# A minibinder against a DUF1508 domain-containing protein

The starting design was a 93-residue minibinder that laid its first strand alongside a strand of the target and rested its sheet against a target helix. The target was a DUF1508 domain-containing protein from Methylobacteriaceae. Every structure and effect described here comes from a computed model of the interface, not from measurement.

Target sequence: MANNSANPYTLEIEACERPAGHFTWAIRRNGKLFQRADRVQTTEEAAERSGLAALEKLLSGRER

Starting binder sequence: SARRTFIPIPFVGELDGRRVRALLTKVIDEDERGRERVTSLDVYALDDDGRVLRAFTEPASEADARARAALMREARRQRPARFDDFVRELEAQ

Folding the sequences together gives this model.
């Protein structure tokens, strides 16, 4: 029941410092780092799409 | 912005007469001073592998705008309290 009323996962997209102009993502569970992107992306949109796919897989494993 | 955060609400919608898994997201931008603002609510239709099939952030056609509106109505029907909270937060910006 603890997770039915509130999703514990959030997705963050950030610009990378190295290499500059790239983007990565991280998923937090209850505010703690849970998963990071395997690779950086050259556009913010690509990082968002990759991160959203990972996020959905976590959500679908916990939802009906 | 220095960071963009997505807070998701999963639901089941309909696209082109077929049921699809979908995400309603509250999007939060954080500036370099750490100030956060809710900047948008976005909806995404997903394929069977959980990848983004379609993003409705900026619909390019009247048909896409109607599809987005229908998905938003279904998100509200399935998760009314969370949907209304997201809208209130966005409007407070």
């Amino acid at each position: 029941m603890a997770n039915n009323s509130a999703n514990p996962y959030t997705l963050e997209i950030e610009a990378c410092e190295r290499p500059a102009g790239h983007f990565t993502w991280a998923i937090r569970r209850n505010g703690k780092l849970f998963q990071r992107a395997d690779r950086v992306q050259t556009t913010e949109e690509a990082a968002e799409r990759s991160g959203l796919a990972a996020l959905e897989k976590l959500l679908s494993g916990r939802e009906r | 912005s220095a960071r963009r955060t997505f807070i998701p609400i999963p639901f089941v919608g309909e696209l082109d007469g077929r049921r699809v898994r979908a995400l309603l997201t509250k999007v939060i931008d954080e500036d370099e001073r750490g100030r956060e603002r809710v900047t948008s609510l976005d909806v995404y239709a997903l394929d069977d592998d959980g990848r983004v099939l379609r993003a409705f952030t900026e619909p390019a056609s009247e048909a896409d705008a109607r599809a987005r509106a229908a998905l938003m109505r279904e998100a509200r029907r399935q998760r009314p309290a969370r949907f209304d909270d997201f809208v209130r937060e966005l409007e407070a910006q």

Binder Arg4 and Phe6 made backbone hydrogen bonds with target Ile13 and Leu11, respectively. Salt bridges joined binder Arg3 to target Glu14, binder Arg4 to target Glu44 and Glu48, and binder Arg21 to target Glu56. Along the helix, binder Pro8 lay against target Leu55 and Leu59, while binder Tyr44 and Val52 covered target Leu52.

Each round changed the binder and compared the result with the incumbent, the best design up to that point.

## Round 1: Ala55Gly

Ala55, in the binder's fourth strand, only grazed target Arg49. No effect on affinity was expected from Ala55Gly, and the starting design stayed. Glycine made no lasting contact, although binder Phe6 now reached target Leu52 and binder Leu23 met target Glu56. The lost methyl group apparently contributed little.

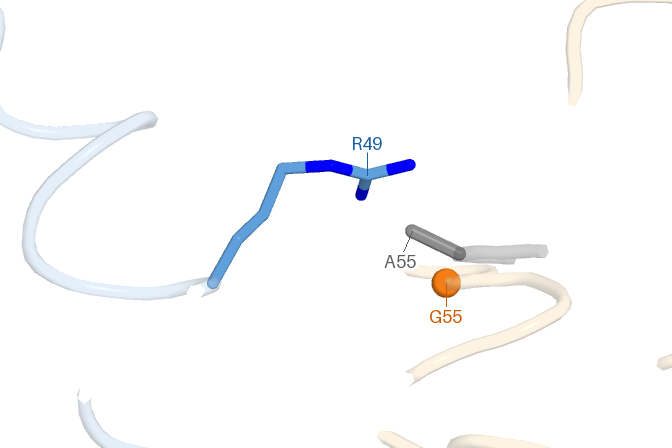
Ala55Gly beside target Arg49, with the old side chain in gray, the new in orange and target residues in blue. The close-ups each come from a single predicted structure, whose polar contacts are dashed; the text goes by what most predictions agree on, which may be fewer bonds.

## Round 2: Asp49Pro

Asp49 sat in a binder loop, brushing target Lys57. Asp49Pro weakened predicted binding and was set aside. Proline settled against target Ala53 and Glu56, but the binder shifted: its Arg21 lost the salt bridge to target Glu56, and its Val52 left target Leu52. The rigid ring may have imposed a local fit at the expense of established contacts.

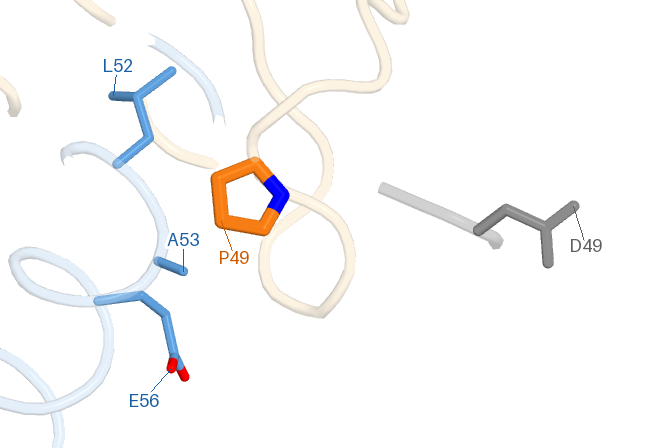
Asp49Pro with target Leu52, Ala53 and Glu56, the old binder superimposed on the new pose.

## Round 3: Thr5Tyr

Thr5, in the binder's first strand, lightly touched target Thr10, Leu11 and Glu12. With Thr5Tyr, predicted binding went down sharply, and the change was dropped. Tyrosine leaned on target Glu12, a contact that does not explain the loss. Threonine branches at its beta carbon and favors extended backbones, so it may have suited the paired strands better than a bulky ring.

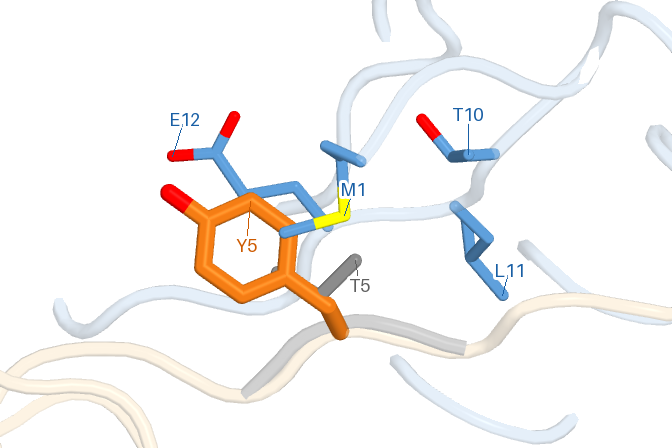
Thr5Tyr with target Met1, Thr10, Leu11 and Glu12.

## Round 4: Arg79Tyr and Glu89Ala

Neither Arg79, in a binder loop, nor Glu89, in its second helix, had a stable contact with the target. The binder was modified through Arg79Tyr and Glu89Ala, and its predicted affinity rose, making this variant the incumbent. The new residues did not engage the target either. The contacts leave the gain unexplained, and neither change can be credited alone.

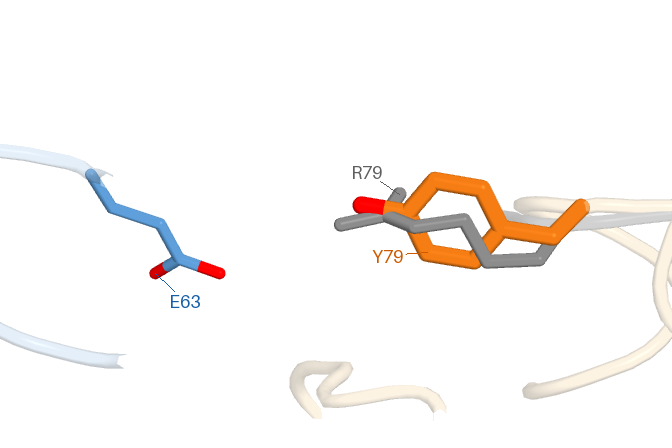
Arg79Tyr with target Glu63.

## Round 5: Thr5Leu

Binder Thr5, still just within reach of target Thr10, Leu11 and Glu12, was next replaced by leucine. Computed affinity worsened, and threonine stayed. Leucine rested on target Glu12. Binder Arg3 lost its salt bridge to target Glu14 and approached the like charge of target Arg28, while binder Pro8 lost a backbone hydrogen bond to target Asn7. Like tyrosine, leucine is larger than threonine and lacks beta branching, which may have unsettled the strand.

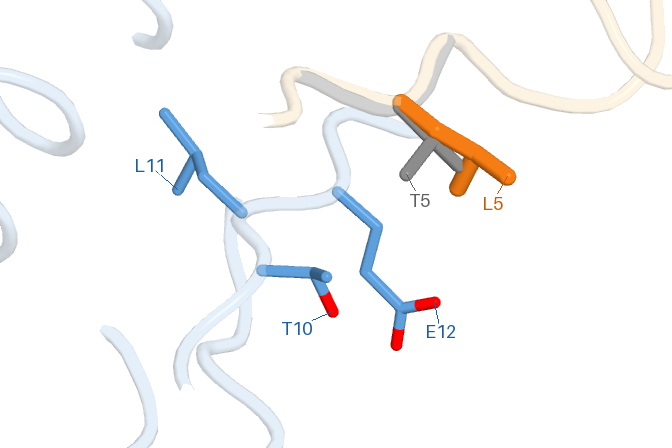
Thr5Leu with target Thr10, Leu11 and Glu12.

## Round 6: Arg3Leu

Arg3, in the binder's first strand, lay against target Glu12 and paired with target Glu14. Arg3Leu left modelled binding essentially unchanged and was not retained. Leucine contacted target Glu14, Ala15 and Phe23 and made a backbone hydrogen bond with target Ile13, while binder Arg4 lost its salt bridge to target Glu44. Added packing and strand pairing seem to have balanced the lost charge pairs.

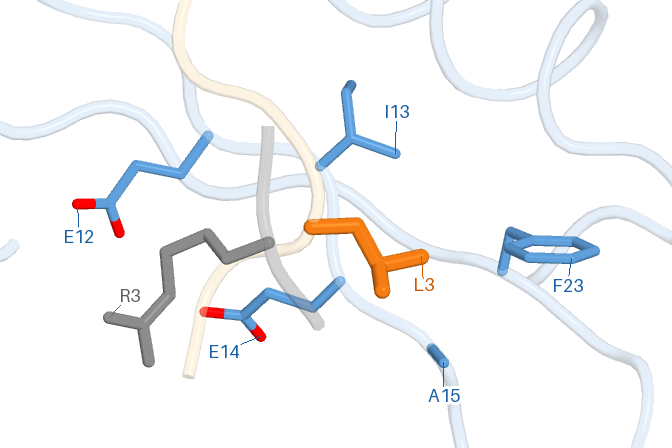
Arg3Leu with target Glu12, Ile13, Glu14, Ala15 and Phe23.

## Round 7: Val52Ile and Ala67Ser

Val52, in a binder loop, rested on target Arg49 and Leu52, whereas Ala67, in the binder's first helix, had no regular partner on the target. Together, Val52Ile and Ala67Ser had no appreciable predicted effect, and the incumbent stood. Isoleucine preserved valine's contacts and added a backbone hydrogen bond to target Arg49; serine remained unengaged. Valine probably already supplied the useful packing here.

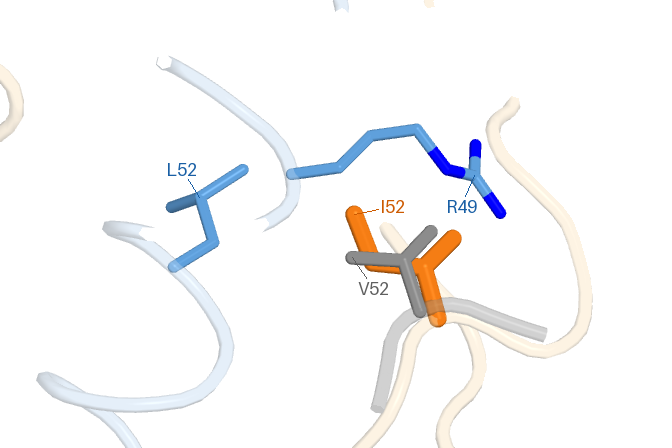
Val52Ile with target Arg49 and Leu52.

## Round 8: Arg76Val

Arg76, in the binder's first helix, made no sustained contact with the target. Arg76Val weakened computed binding and was discarded. Valine made none either, so the interface offers no explanation. It is a poorer helix former than arginine, and the cost may have arisen within the binder's own fold.

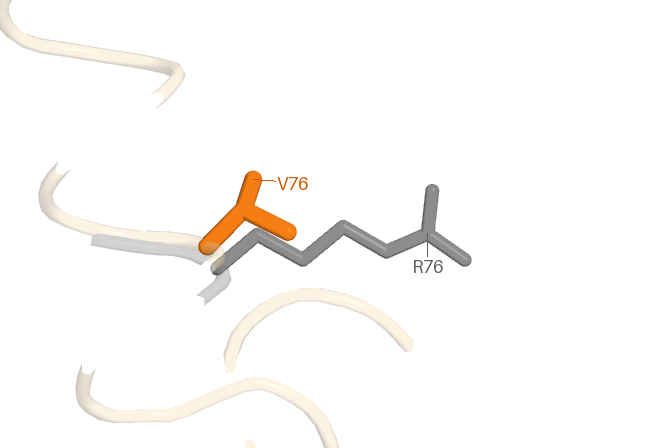
Arg76Val, with no target residue near enough to be drawn.

## Round 9: Thr57Lys

Thr57 occupied a binder loop and had no consistent hold on the target. With Thr57Lys, predicted binding went up, and the change joined the incumbent. Lysine formed a salt bridge with target Glu48. Its long, positively charged side chain probably helped by reaching an acidic patch on the helix that the short, neutral threonine could not use.

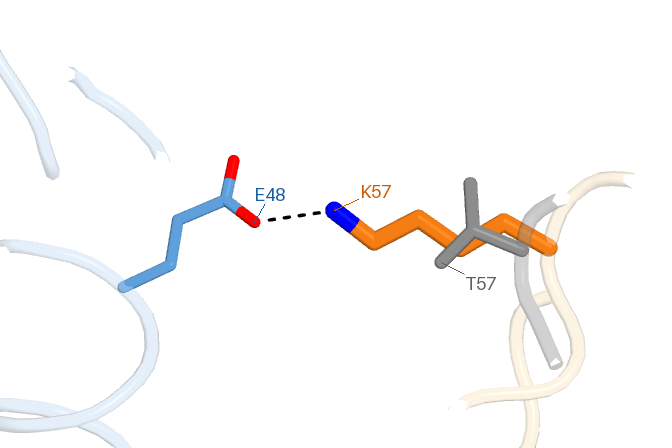
Thr57Lys with target Glu48.

## Round 10: Tyr44Arg and Arg82Lys

Tyr44, in the binder's third strand, covered target Leu52. Arg82, in the binder's second helix, lay against target Ser5 and hydrogen-bonded to its backbone. When the binder was modified through Tyr44Arg and Arg82Lys, its modelled affinity fell steeply, and neither was kept.

Binder Arg44 formed a salt bridge with target Glu56, binder Arg21 lost its own, and binder Lys82 turned to target Asn4. Giving up an aromatic cover on a leucine merely to swap one salt bridge for another is a plausible cause, though the two changes were not tested separately.

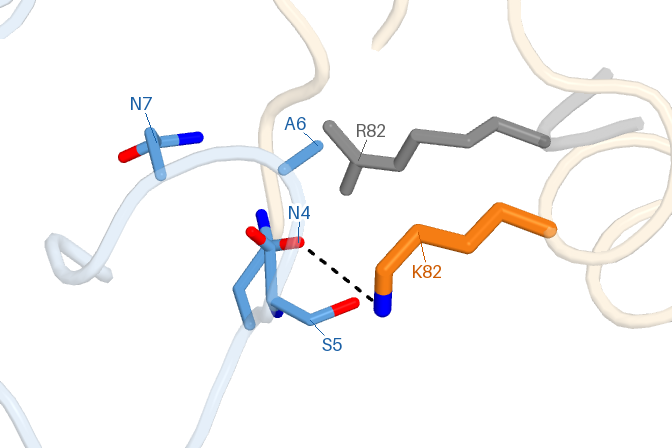
Arg82Lys with target Asn4, Ser5, Ala6 and Asn7.

## Round 11: Phe6Met and Leu23Arg

Phe6, in the binder's first strand, nestled among target Leu11, Ile13 and Glu48, while Leu23, in its second, skimmed target Leu52 and Leu59. Phe6Met and Leu23Arg were introduced together. Predicted affinity worsened greatly, and the incumbent remained.

Methionine kept the backbone pairing but exchanged target Ile13 for Leu52 as a packing partner. The new arginine paired with target Glu56, which binder Arg21 relinquished, and binder Tyr44 came off target Leu52. The missing ring, the charge placed beside nonpolar surface, or both could have been responsible.

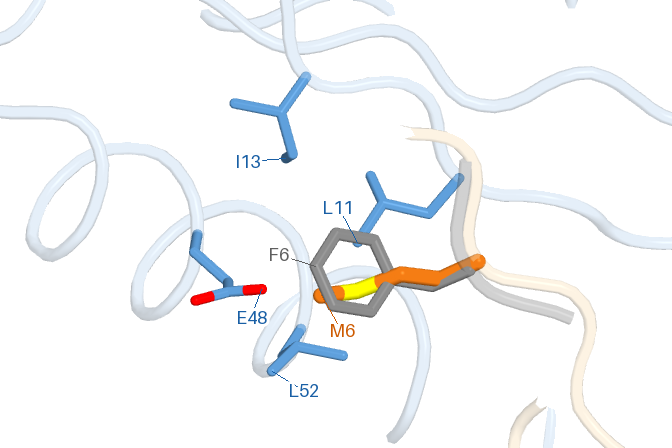
Phe6Met with target Leu11, Ile13, Glu48 and Leu52.

## Round 12: Ala2Tyr and Ile7Asn

In the binder's first strand, Ala2 brushed target Glu14 and Ala15, and Ile7 brushed target Thr10. The predicted effect of Ala2Tyr with Ile7Asn was detrimental, and both were dropped. The replacements made only glancing contacts, which do not account for the result. Asparagine favors strands less than isoleucine does, but its share of the loss is unknown.

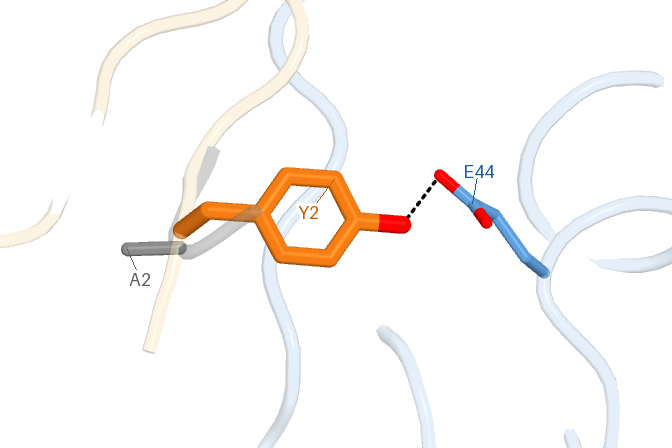
Ala2Tyr with target Glu44.

## Round 13: Leu46Phe

Leu46, in the binder's third strand, lay against target Glu56. Leu46Phe strengthened predicted binding and was carried forward. The ring spanned target Leu52 and Glu56. Nearby, binder Phe6, Arg21 and Leu23 gained packing against target Leu52, Glu56 and Leu55, respectively, although binder Val52 left target Leu52 and binder Asp48 lost a backbone hydrogen bond to target Arg62. The broader side chain probably seated the sheet more snugly on the helix.

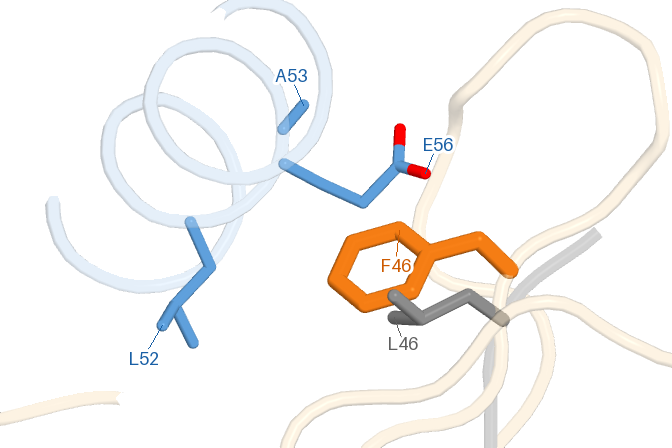
Leu46Phe with target Leu52, Ala53 and Glu56.

## Round 14: Leu23Lys

Binder Leu23 now rested on target Leu55 and Glu56. With Leu23Lys, computed binding went down, so leucine stayed. Lysine kept contact with target Leu55 and formed a salt bridge with target Glu56, but binder Phe6 and Pro8 lost their packing on target Leu52 and Leu59, respectively. As in the variant carrying arginine here, a new charge pair came with lost hydrophobic contacts, suggesting that this position suits a nonpolar residue.

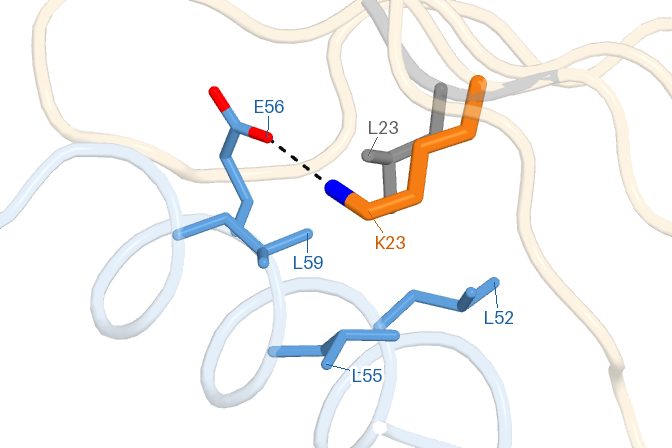
Leu23Lys with target Leu52, Leu55, Glu56 and Leu59.

## Round 15: Pro10Ala

Pro10, in the binder's first strand, sat against target Leu59. The binder was altered through Pro10Ala, and its expected affinity held steady, leaving the incumbent in place. Alanine made the same contact, so a small nonpolar group appeared sufficient.

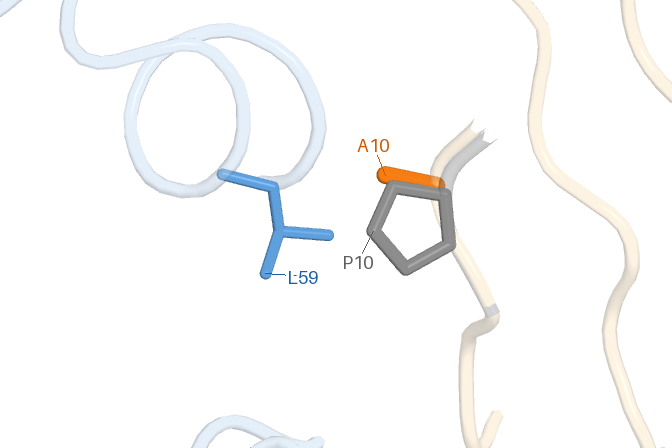
Pro10Ala with target Leu59.

## Round 16: Asp49Glu

Binder Asp49, whose loop position by now gave it no persistent target contact, was changed to glutamate. Predicted affinity was maintained, and the change was not adopted. The longer side chain only grazed target Lys57. Unlike proline, it preserved the charge and backbone freedom, which may be why it was tolerated.

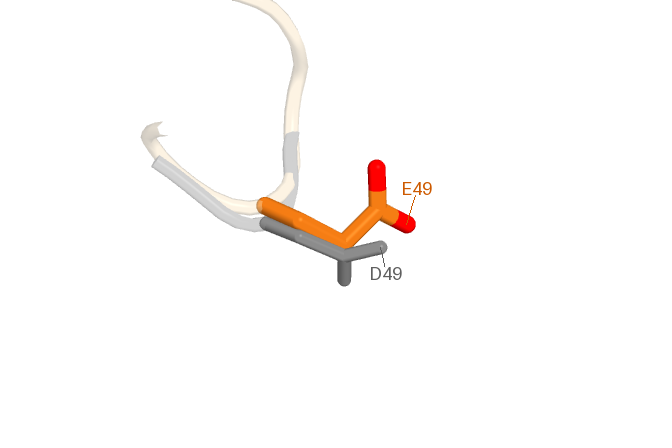
Asp49Glu, with no target residue close enough to be shown.

## The final design

The best design was the incumbent from round 13, carrying Leu46Phe, Thr57Lys, Arg79Tyr and Glu89Ala. Its predicted binding was far better than that of the start, and its interface was modelled with confidence.

Final binder sequence: SARRTFIPIPFVGELDGRRVRALLTKVIDEDERGRERVTSLDVYAFDDDGRVLRAFKEPASEADARARAALMREARRQYPARFDDFVRALEAQ

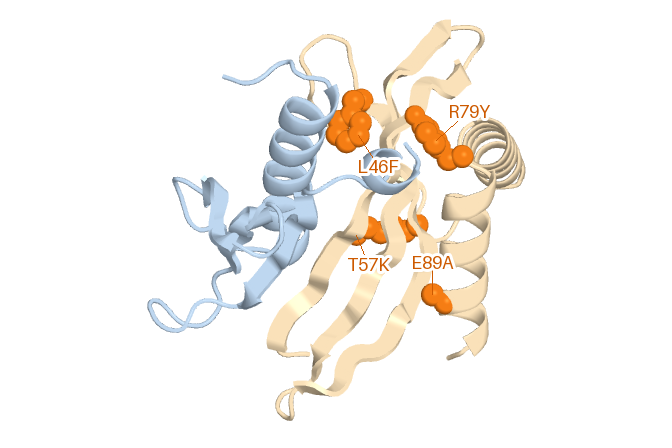
The whole final complex, with the target in pale blue, the binder in pale orange and side chains that differ from the start as orange spheres.

## What this target wants from a binder

The predictions favor a binder that pairs with the target's strand and covers the leucines of its helix. On the binder, Arg4 and Phe6 supply the backbone pairing, and threonine is preferred to the larger leucine or tyrosine between them. Aromatic rings at binder positions 6, 44 and 46 gather around target Leu52, although only position 46 was tested alone. Binder Pro8, Leu23 and a small nonpolar residue at position 10 extend the cover over target Leu55 and Leu59.

Around this patch, the models favor positive side chains facing the target's glutamates: binder Arg4 for target Glu44 and Glu48, binder Lys57 for target Glu48, and binder Arg21 for target Glu56. Binder position 3 accepts either arginine or leucine.

The predictions argue against positive charge at binder position 23 and, less certainly, 44, against proline at 49, and against valine at 76, even though that site lies away from the interface. A new salt bridge appears most useful where it leaves the hydrophobic packing and the existing charge pairs intact.